Changing a helical minibinder against UPF0122 protein GX816_03985

The target was UPF0122 protein GX816_03985 from Erysipelotrichia, or possibly one domain of it. Its largely helical binding site combined hydrophobic side chains with several lysines and histidines. All structures and outcomes here came from computation, and none was tested by experiment.

Target sequence: MKDNLALTKKYSELLDYYGSLLTISQKQIMSDYYLLDLSLSEISDNLKISRSAVLDTIRKASSKLESFETKMRLIEHFKSSKEKHDGMALSAIKELEGKVKNGI

Starting binder, 83 residues: SEDSEEEIVQLRKAKRILRAVINFLVRKIENVSRRMERIRRSGGDEELYRQLREFRKFLEDEKENARGKFGDVLEDLAEAEED

A model of the two together, with the target as the first chain:
């Protein structure tokens, strides 16, 4: 059972920027859990794998997403940069952010 | 080891993203530089020229930031591959 809306917001954002870097199954399971709000049991039933395998996948994928942000800090950078700039600079930041989210 | 192989995969993915970010910024800088050259040659709008020069400096600073992150990833990748 998910017990923290802050965690859902955190991993939804990480998935938005870095989800394309996960394996297909990792992305699917993380999206089911954090974006679609499915339970471990529902995901387990849908994918025909054990609840422990689902949970293990979520833990590993979560660690990978956090590692990408630690290595690159792109989410932090884009948030800071958008707050500090306007005009042509802001437009360029938004264009680049969109390309990162679409899995350049 | 499996931990080293996993780290190498993650670092290669980070490298790919950062390279793409740098390439985007290089292309933007080239486009701005061409616009500035056209204005300079035509004797055009000095205010626009000045705004583009400031925008180009912003893009160059962004590129250097991304290159710094790229370099860090390359160092980590080299270390992981030697294990």
């Amino acid at each position: 059972m998910k017990d923290n809306l802050a965690l859902t917001k955190k991993y939804s954002e990480l998935l938005d920027y870095y989800g394309s870097l996960l394996t297909i199954s990792q992305k699917q399971i993380m999206s089911d859990y954090y974006l679609l709000d499915l339970s471990l049991s529902e995901i387990s039933d849908n994918l025909k794998i054990s609840r422990s395998a689902v949970l293990d996948t979520i833990r590993k994928a979560s660690s990978k997403l956090e590692s990408f942000e630690t290595k690159m800090r792109l989410i932090e950078h884009f948030k800071s940069s958008k707050e500090k700039h306007d005009g042509m600079a802001l437009s360029a930041i938004k264009e680049l952010e969109g390309k990162v989210k679409n899995g350049i | 080891s499996e931990d080293s192989e996993e780290e190498i995969v993650q670092l290669r993915k980070a490298k790919r993203i950062l390279r793409a970010v740098i390439n985007f910024l290089v292309r933007k800088i080239e486009n701005v530089s061409r616009r500035m050259e056209r204005i300079r040659r035509s004797g055009g709008d000095e205010e626009l020229y000045r705004q583009l020069r400031e925008f180009r400096k912003f893009l160059e600073d962004e590129k250097e930031n991304a290159r710094g992150k790229f370099g860090d990833v390359l160092e980590d990748l080299a270390e992981a591959e030697e294990d």

The binder's first helix ran from target Lys64 past Phe68 and Met72 to Leu96, while its second covered His77 and the stretch from His85 to Ile93. Each design was built on, and compared with, the best one so far, called the reference. Every change was made in the binder.

L18F+K28H+L59Q was predicted to destabilize the complex severely. Binder Leu18 had rested against target Met72, Lys28 had formed a salt bridge with Glu95, and Leu59 had grazed Ala92. No reliable binding mode emerged, so crowding by phenylalanine and loss of the charge pair remained only possible causes.

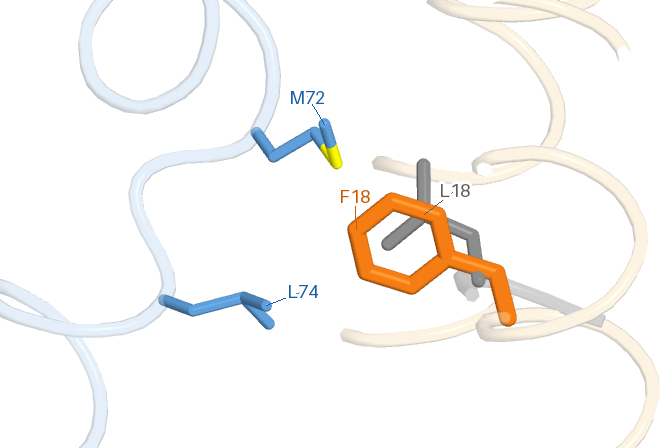
L18F near target Met72 and Leu74, with the old side chain gray, the new one orange and target residues blue. Each close-up shows one of several predicted models, with close polar atoms joined by dashes; the text goes by what most predictions agree on, which may be fewer bonds.

E6P+A20R+F58E sharply reduced predicted binding and left the binder's placement uncertain. Proline removed binder Glu6's salt bridge to target Lys64 and could distort the helix. The other changes put charges where Ala20 had met target Ile104 and Phe58 had covered His85, Ala89 and Ile93, probably a poor match for such greasy surfaces.

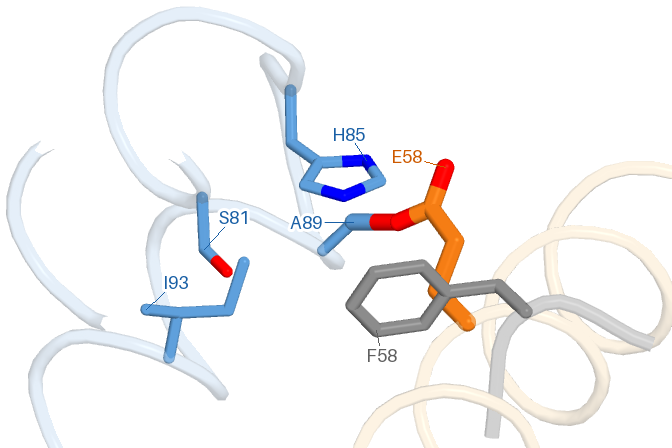
F58E with target His85, Ala89 and Ile93.

E6G+A14F+I17F+V21I was computed to be highly unfavorable. Binder Phe14 reached beyond target Met72 to Leu21, Phe68 and Lys71, Phe17 exchanged Leu21 for Leu74 and Val100, and position 21 moved from Leu96 to Ile104. However, Gly6 made no salt bridge, and binder Gln10, Leu11 and Lys13 each lost packing. The added bulk may have displaced the helix.

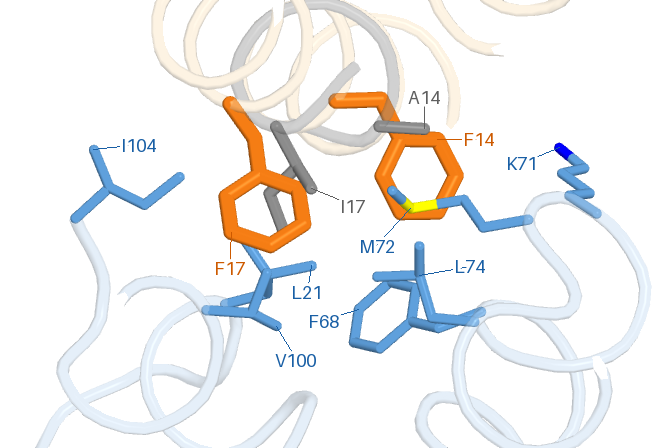
I17F and A14F among target Leu21, Phe68, Met72 and Val100.

A14N+F58Y+N65L+K69S was expected to reduce affinity greatly, and gave no dependable model. Asparagine brought a polar group to binder Ala14's spot on target Met72, while serine was probably too short to keep Lys69's hydrogen bond to that residue's backbone. Tyr58 added a hydroxyl to a packing ring, and Leu65 replaced an asparagine that had brushed target His77.

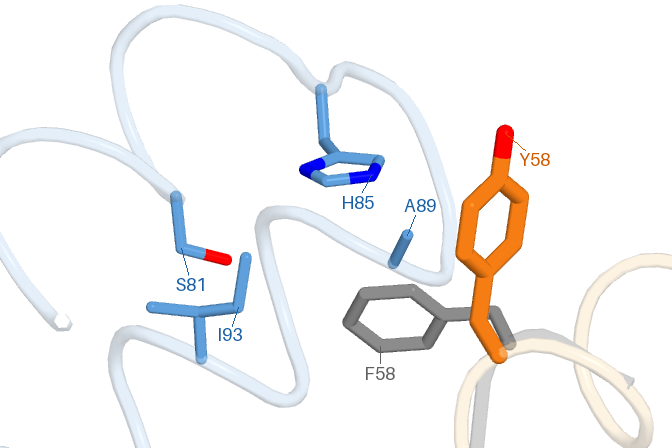
F58Y laid onto the earlier design's pose, with target His85, Ala89 and Ile93.

With I17L+V21F+F24Y+E62Q, predicted binding fell steeply. Binder Ile17 had touched target Leu21 and Met72, Val21 and Phe24 had shared Leu96, and Glu62 had hydrogen-bonded to His77. The new arrangement was unresolved, but reshaping neighboring hydrophobic side chains together may have spoiled their fit.

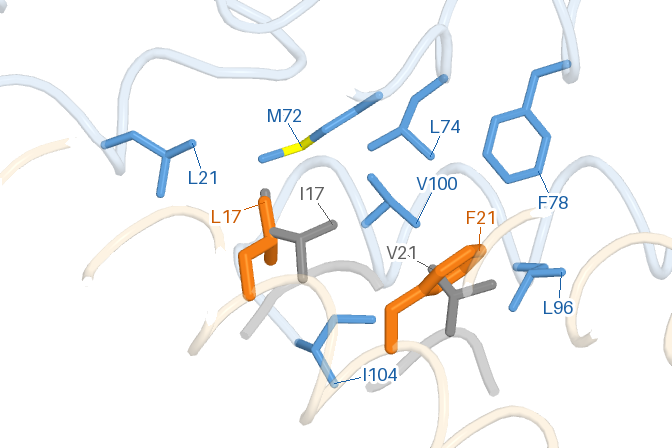
I17L and V21F near target Leu21, Met72 and Leu96.

Q10Y+I17R+E62H was also computed to be strongly unfavorable, with no trustworthy pose. Tyrosine enlarged binder position 10 against target Lys64 and Phe68, and histidine replaced the acid bonded to target His77. Arg17 plausibly carried a penalty, since it put a charge where isoleucine had lain against Leu21 and Met72.

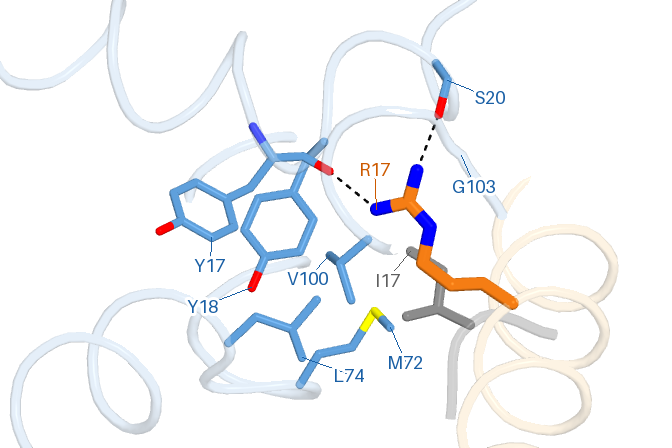
I17R near target Tyr17, Tyr18, Met72 and Leu74.

K13Y+L18I+F58V+L59Q was predicted to destabilize the complex markedly, and could not be docked convincingly. Binder Lys13 had hydrogen-bonded to the backbone of target Leu21, and Leu18 had touched Met72. Isoleucine and valine suit helices less well than leucine, and Val58 offered less surface than phenylalanine. Gln59 added polarity near target Ala92.

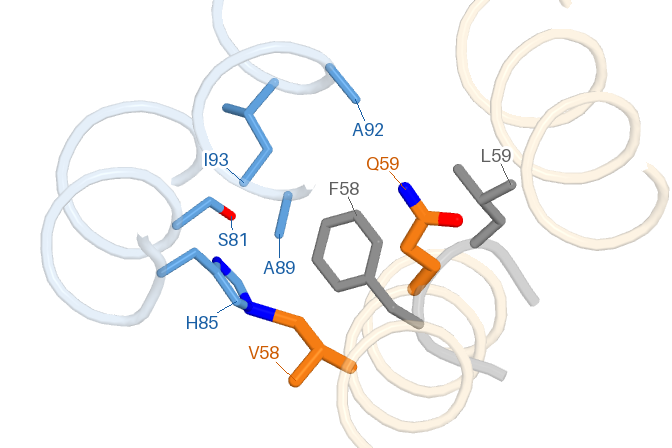
F58V and L59Q with target His85, Ala89, Ala92 and Ile93.

For K13H+F24Q+F58Y+K69N, predicted binding was much reduced. Both binder lysines that had bonded to the target backbone were shortened, Phe24's ring on target Leu96 became an amide, and Phe58 gained a hydroxyl. Without a credible pose, these effects could not be separated.

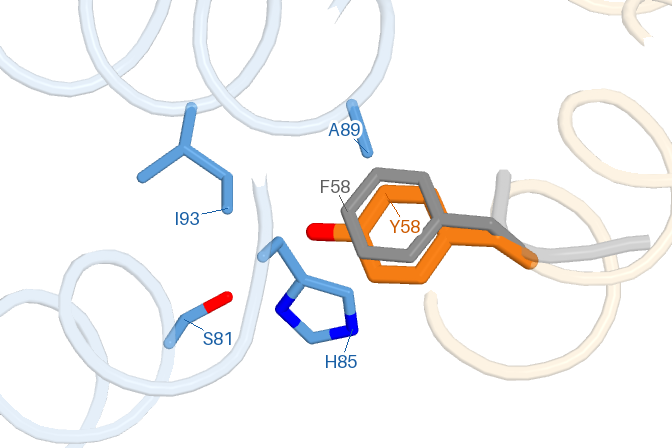
F58Y placed on the earlier design's pose, beside target Ser81, His85 and Ile93.

Q10D+K13L+N65W+E75A was predicted to stabilize the complex. Binder Asp10 kept glutamine's packing on target Lys64 and Phe68 and added a salt bridge to Lys64. Trp65 lay against Leu74 and His77, where asparagine had hardly reached. Leu13 retained Phe68 but gave up Leu21, and position 75 stayed clear of the target. Binder Glu6 lost its salt bridge and Lys69 its backbone hydrogen bond, but the new charge pair and aromatic surface probably outweighed the losses. This design became the reference.

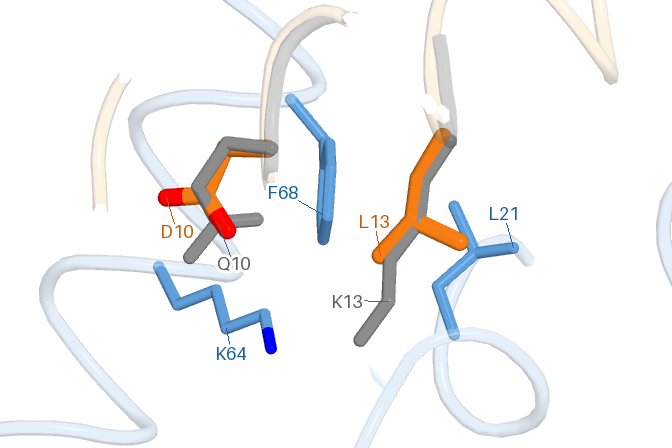
Q10D and K13L with target Leu21, Lys64 and Phe68.

F24Y+F55L+F58W+E62I was expected to reduce affinity substantially. Binder Tyr24 gained a hydrogen bond to target Glu95, and Trp58 reached Ser81 and Ala92 while leaving Ala89. Yet Leu55 only skimmed Met88, Ala89 and Ala92, which phenylalanine had covered, Ile62 could not hydrogen-bond to His77, and binder Val21 lost Leu96. New packing elsewhere on target Met88 and Met72 apparently did not compensate.

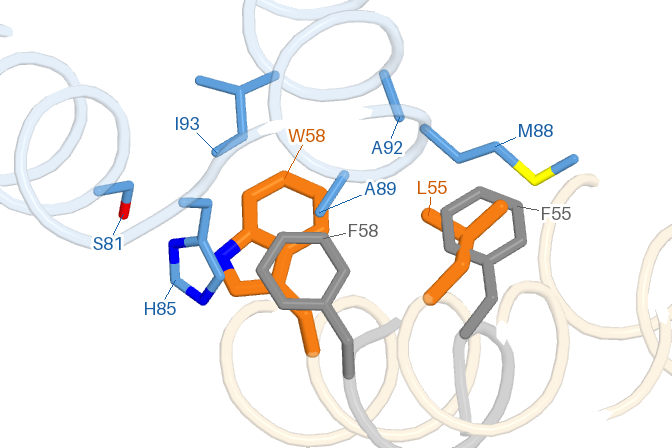
F58W and F55L with target His85, Met88, Ala89 and Ala92.

L13M+F24R+K28E reduced predicted binding. Binder Arg24 took over the salt bridge to target Glu95 as Glu28 fell out of contact, but it lost phenylalanine's packing on Leu96 and sat near the positively charged Lys99. That exchange probably cost more than was gained by Met13 reaching target Leu21 and Glu62 bonding to Ser81.

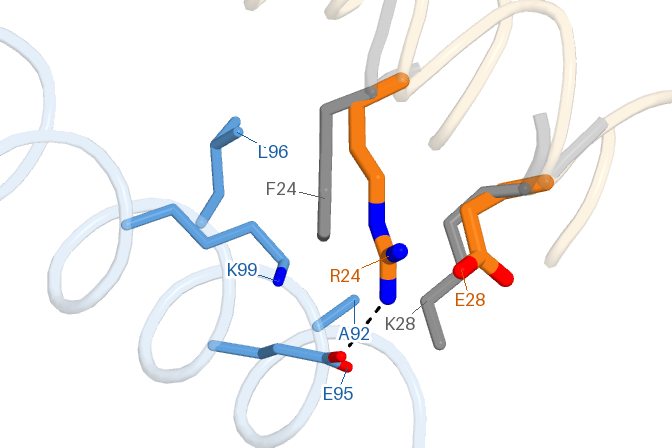
F24R and K28E with target Glu95, Leu96 and Lys99.

E2A+F58Y+L59F was computed to be very unfavorable. Binder position 2 made no lasting contact in either form. Phe59 pressed more fully on target Ala92 than leucine had, and Glu62 bonded to Ser81, but Tyr58 lost Ala89 and binder Leu52 lost Met88. The larger side chains may have shifted the second helix, although these modest losses did not fully explain the drop.

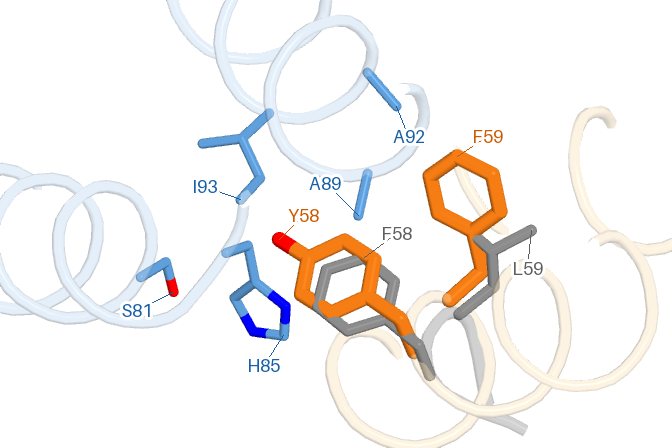
F58Y and L59F with target His85, Ala89, Ala92 and Ile93.

V21F+L52N+F58N+W65Q was predicted to destabilize the complex heavily, leaving no well-defined pose. Small amides replaced binder Leu52 on target Met88, Phe58 on Ala89 and Ile93, and Trp65 on Leu74, probably stripping the second helix of much of its grip. Phe21 also added bulk near target Leu96.

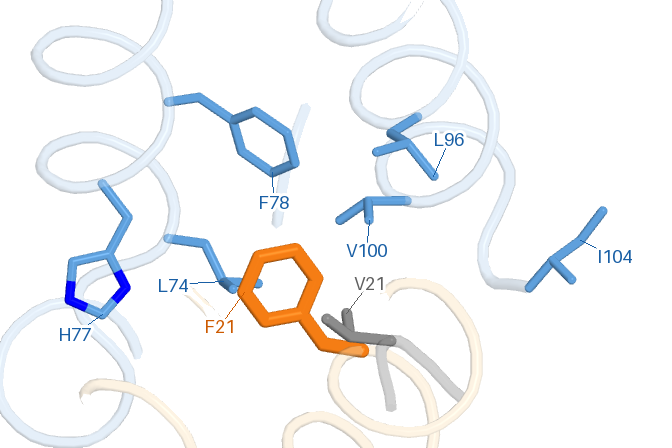
V21F among target Phe78, Leu96, Val100 and Ile104.

Predicted binding was far weaker with E7N+I17A+L25F+L52I. Binder Asn7 lost glutamate's salt bridge to target Lys71, Ala17 left Met72 and scarcely met Leu21, and Ile52 drew back from Met88. Binder Asp10 and Leu13 also came off Phe68. Phe25 newly reached Leu96 and Glu6 regained Lys64, but the small alanine may have left a central gap that these and other gains could not offset.

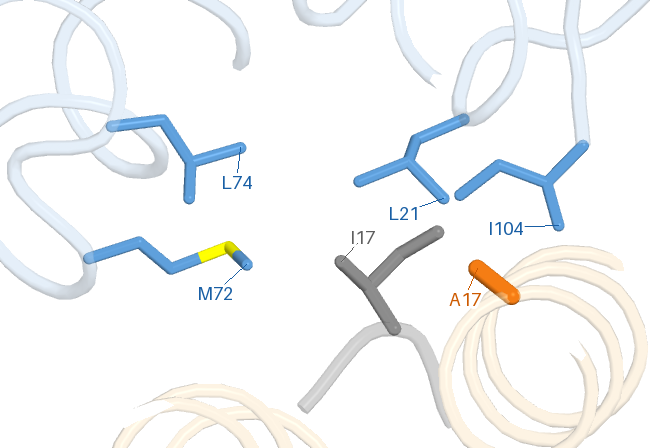
I17A with target Leu21, Met72 and Ile104.

V21T+F58L+E62H was expected to lower affinity considerably, and its binding mode was unclear. Threonine put a hydroxyl where binder Val21 had met target Leu96, leucine removed the ring over His85 and Ile93, and histidine replaced the acidic partner of His77. The result suggested that similar size or greasiness alone was insufficient at one or more of these positions.

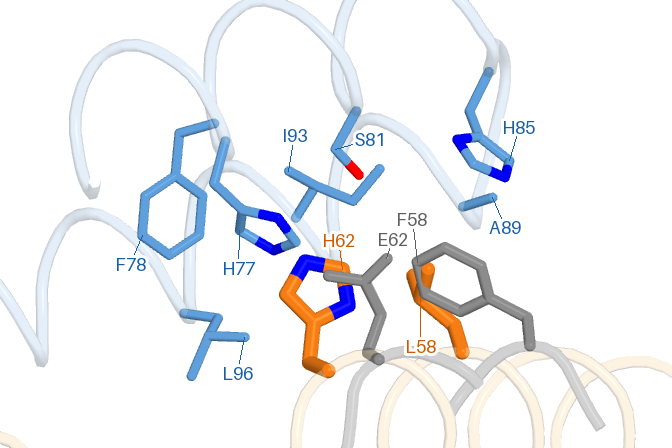
F58L and E62H with target His77, His85, Ala89 and Ile93.

L11V+L13E+L18K+E62M was computed to be deeply unfavorable, again without a settled pose. Charges replaced the binder leucines on target Phe68 and Met72, valine shortened the contact with Lys71, and Met62 lacked the carboxylate that had bonded to His77. Desolvating the new charges was a plausible cost.

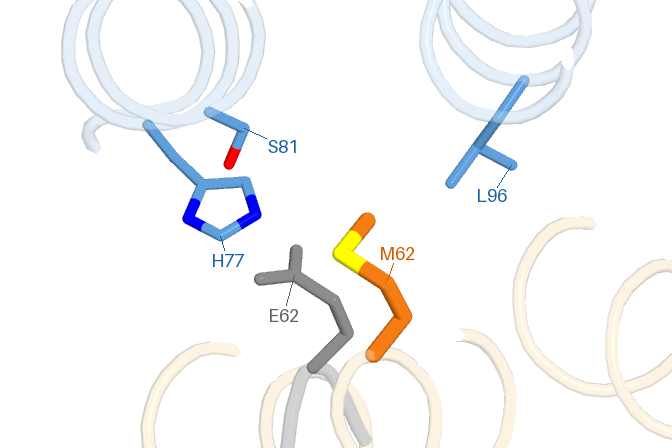
E62M with target His77, Ser81 and Leu96.

E6D+A14M+I17V was expected to enhance affinity. Binder Asp6 formed salt bridges with target Lys60 and Lys64, where glutamate had made no stable contact in the reference. Met14 spread from Met72 onto Phe68 and Lys71, while the smaller Val17 kept Leu21 and Met72. Binder Leu13 switched from Phe68 to Leu21, and Glu7 lost Lys71. Flexible methionine may have filled the space more easily than phenylalanine had, though no change was tested alone. This design became the reference.

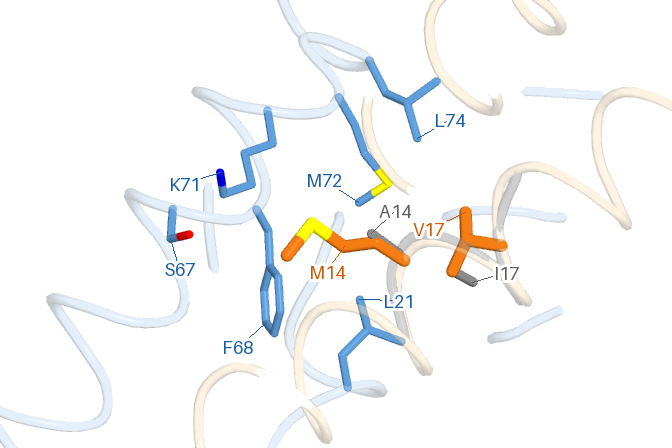
I17V and A14M with target Leu21, Phe68, Lys71 and Met72.

D6E+R27A+E62D left predicted binding essentially unchanged. Binder Glu6 kept the salt bridges to target Lys60 and Lys64, Asp62 kept the hydrogen bond to His77, and position 27 had no persistent contact before or after. Either acid therefore seemed workable at positions 6 and 62, and the reference was retained.

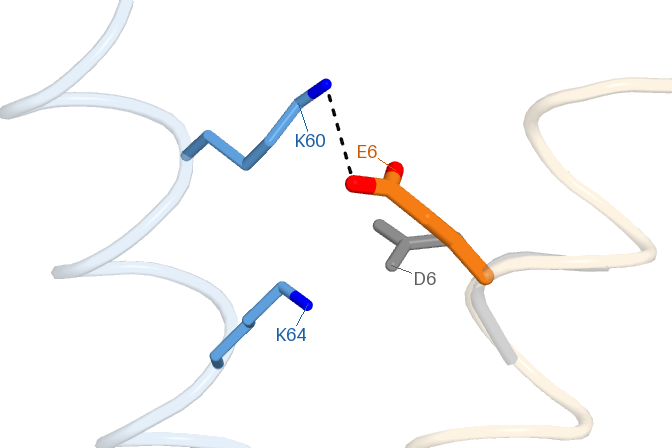
D6E with target Lys60 and Lys64.

The best design overall combined Q10D+K13L+N65W+E75A with E6D+A14M+I17V. Its interface was modelled with confidence, and its predicted binding was improved over the start.

Final sequence: SEDSEDEIVDLRLMKRVLRAVINFLVRKIENVSRRMERIRRSGGDEELYRQLREFRKFLEDEKEWARGKFGDVLADLAEAEED

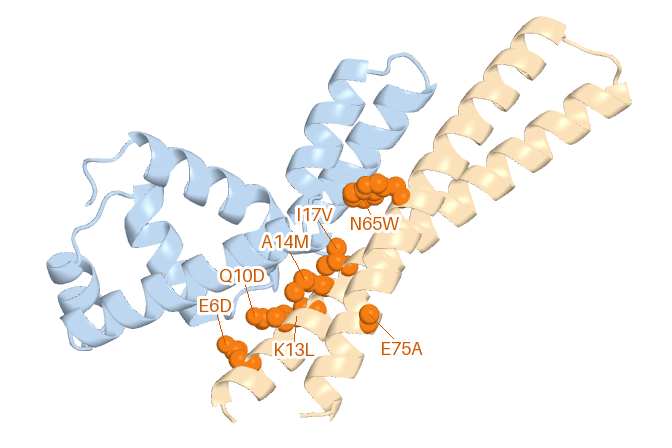
The whole final complex, with the target pale blue, the binder pale orange and side chains that differ from the start as orange spheres.

The predictions favored a close-fitting hydrophobic strip on the binder's first helix: methionine at 14, valine or isoleucine at 17 and leucine at 18 around target Met72, then Val21 and Phe24 on target Leu96. On the second helix they favored Leu52, Phe55 and Phe58 over target His85 to Ile93, and tryptophan at 65 on Leu74 and His77. Around this core, they favored acids at binder positions 6 and 10 facing target Lys60 and Lys64, Lys28 opposite Glu95, and an acid at 62 for His77.

The predictions disfavored charged or polar groups in the hydrophobic core, much larger or smaller side chains at 17, and loss of the acid at 62. Every design replacing binder Val21, Phe24 or Phe58 fared worse, even with similar side chains. Because changes always came in groups, these preferences were inferences from recurring patterns rather than proof for any one position.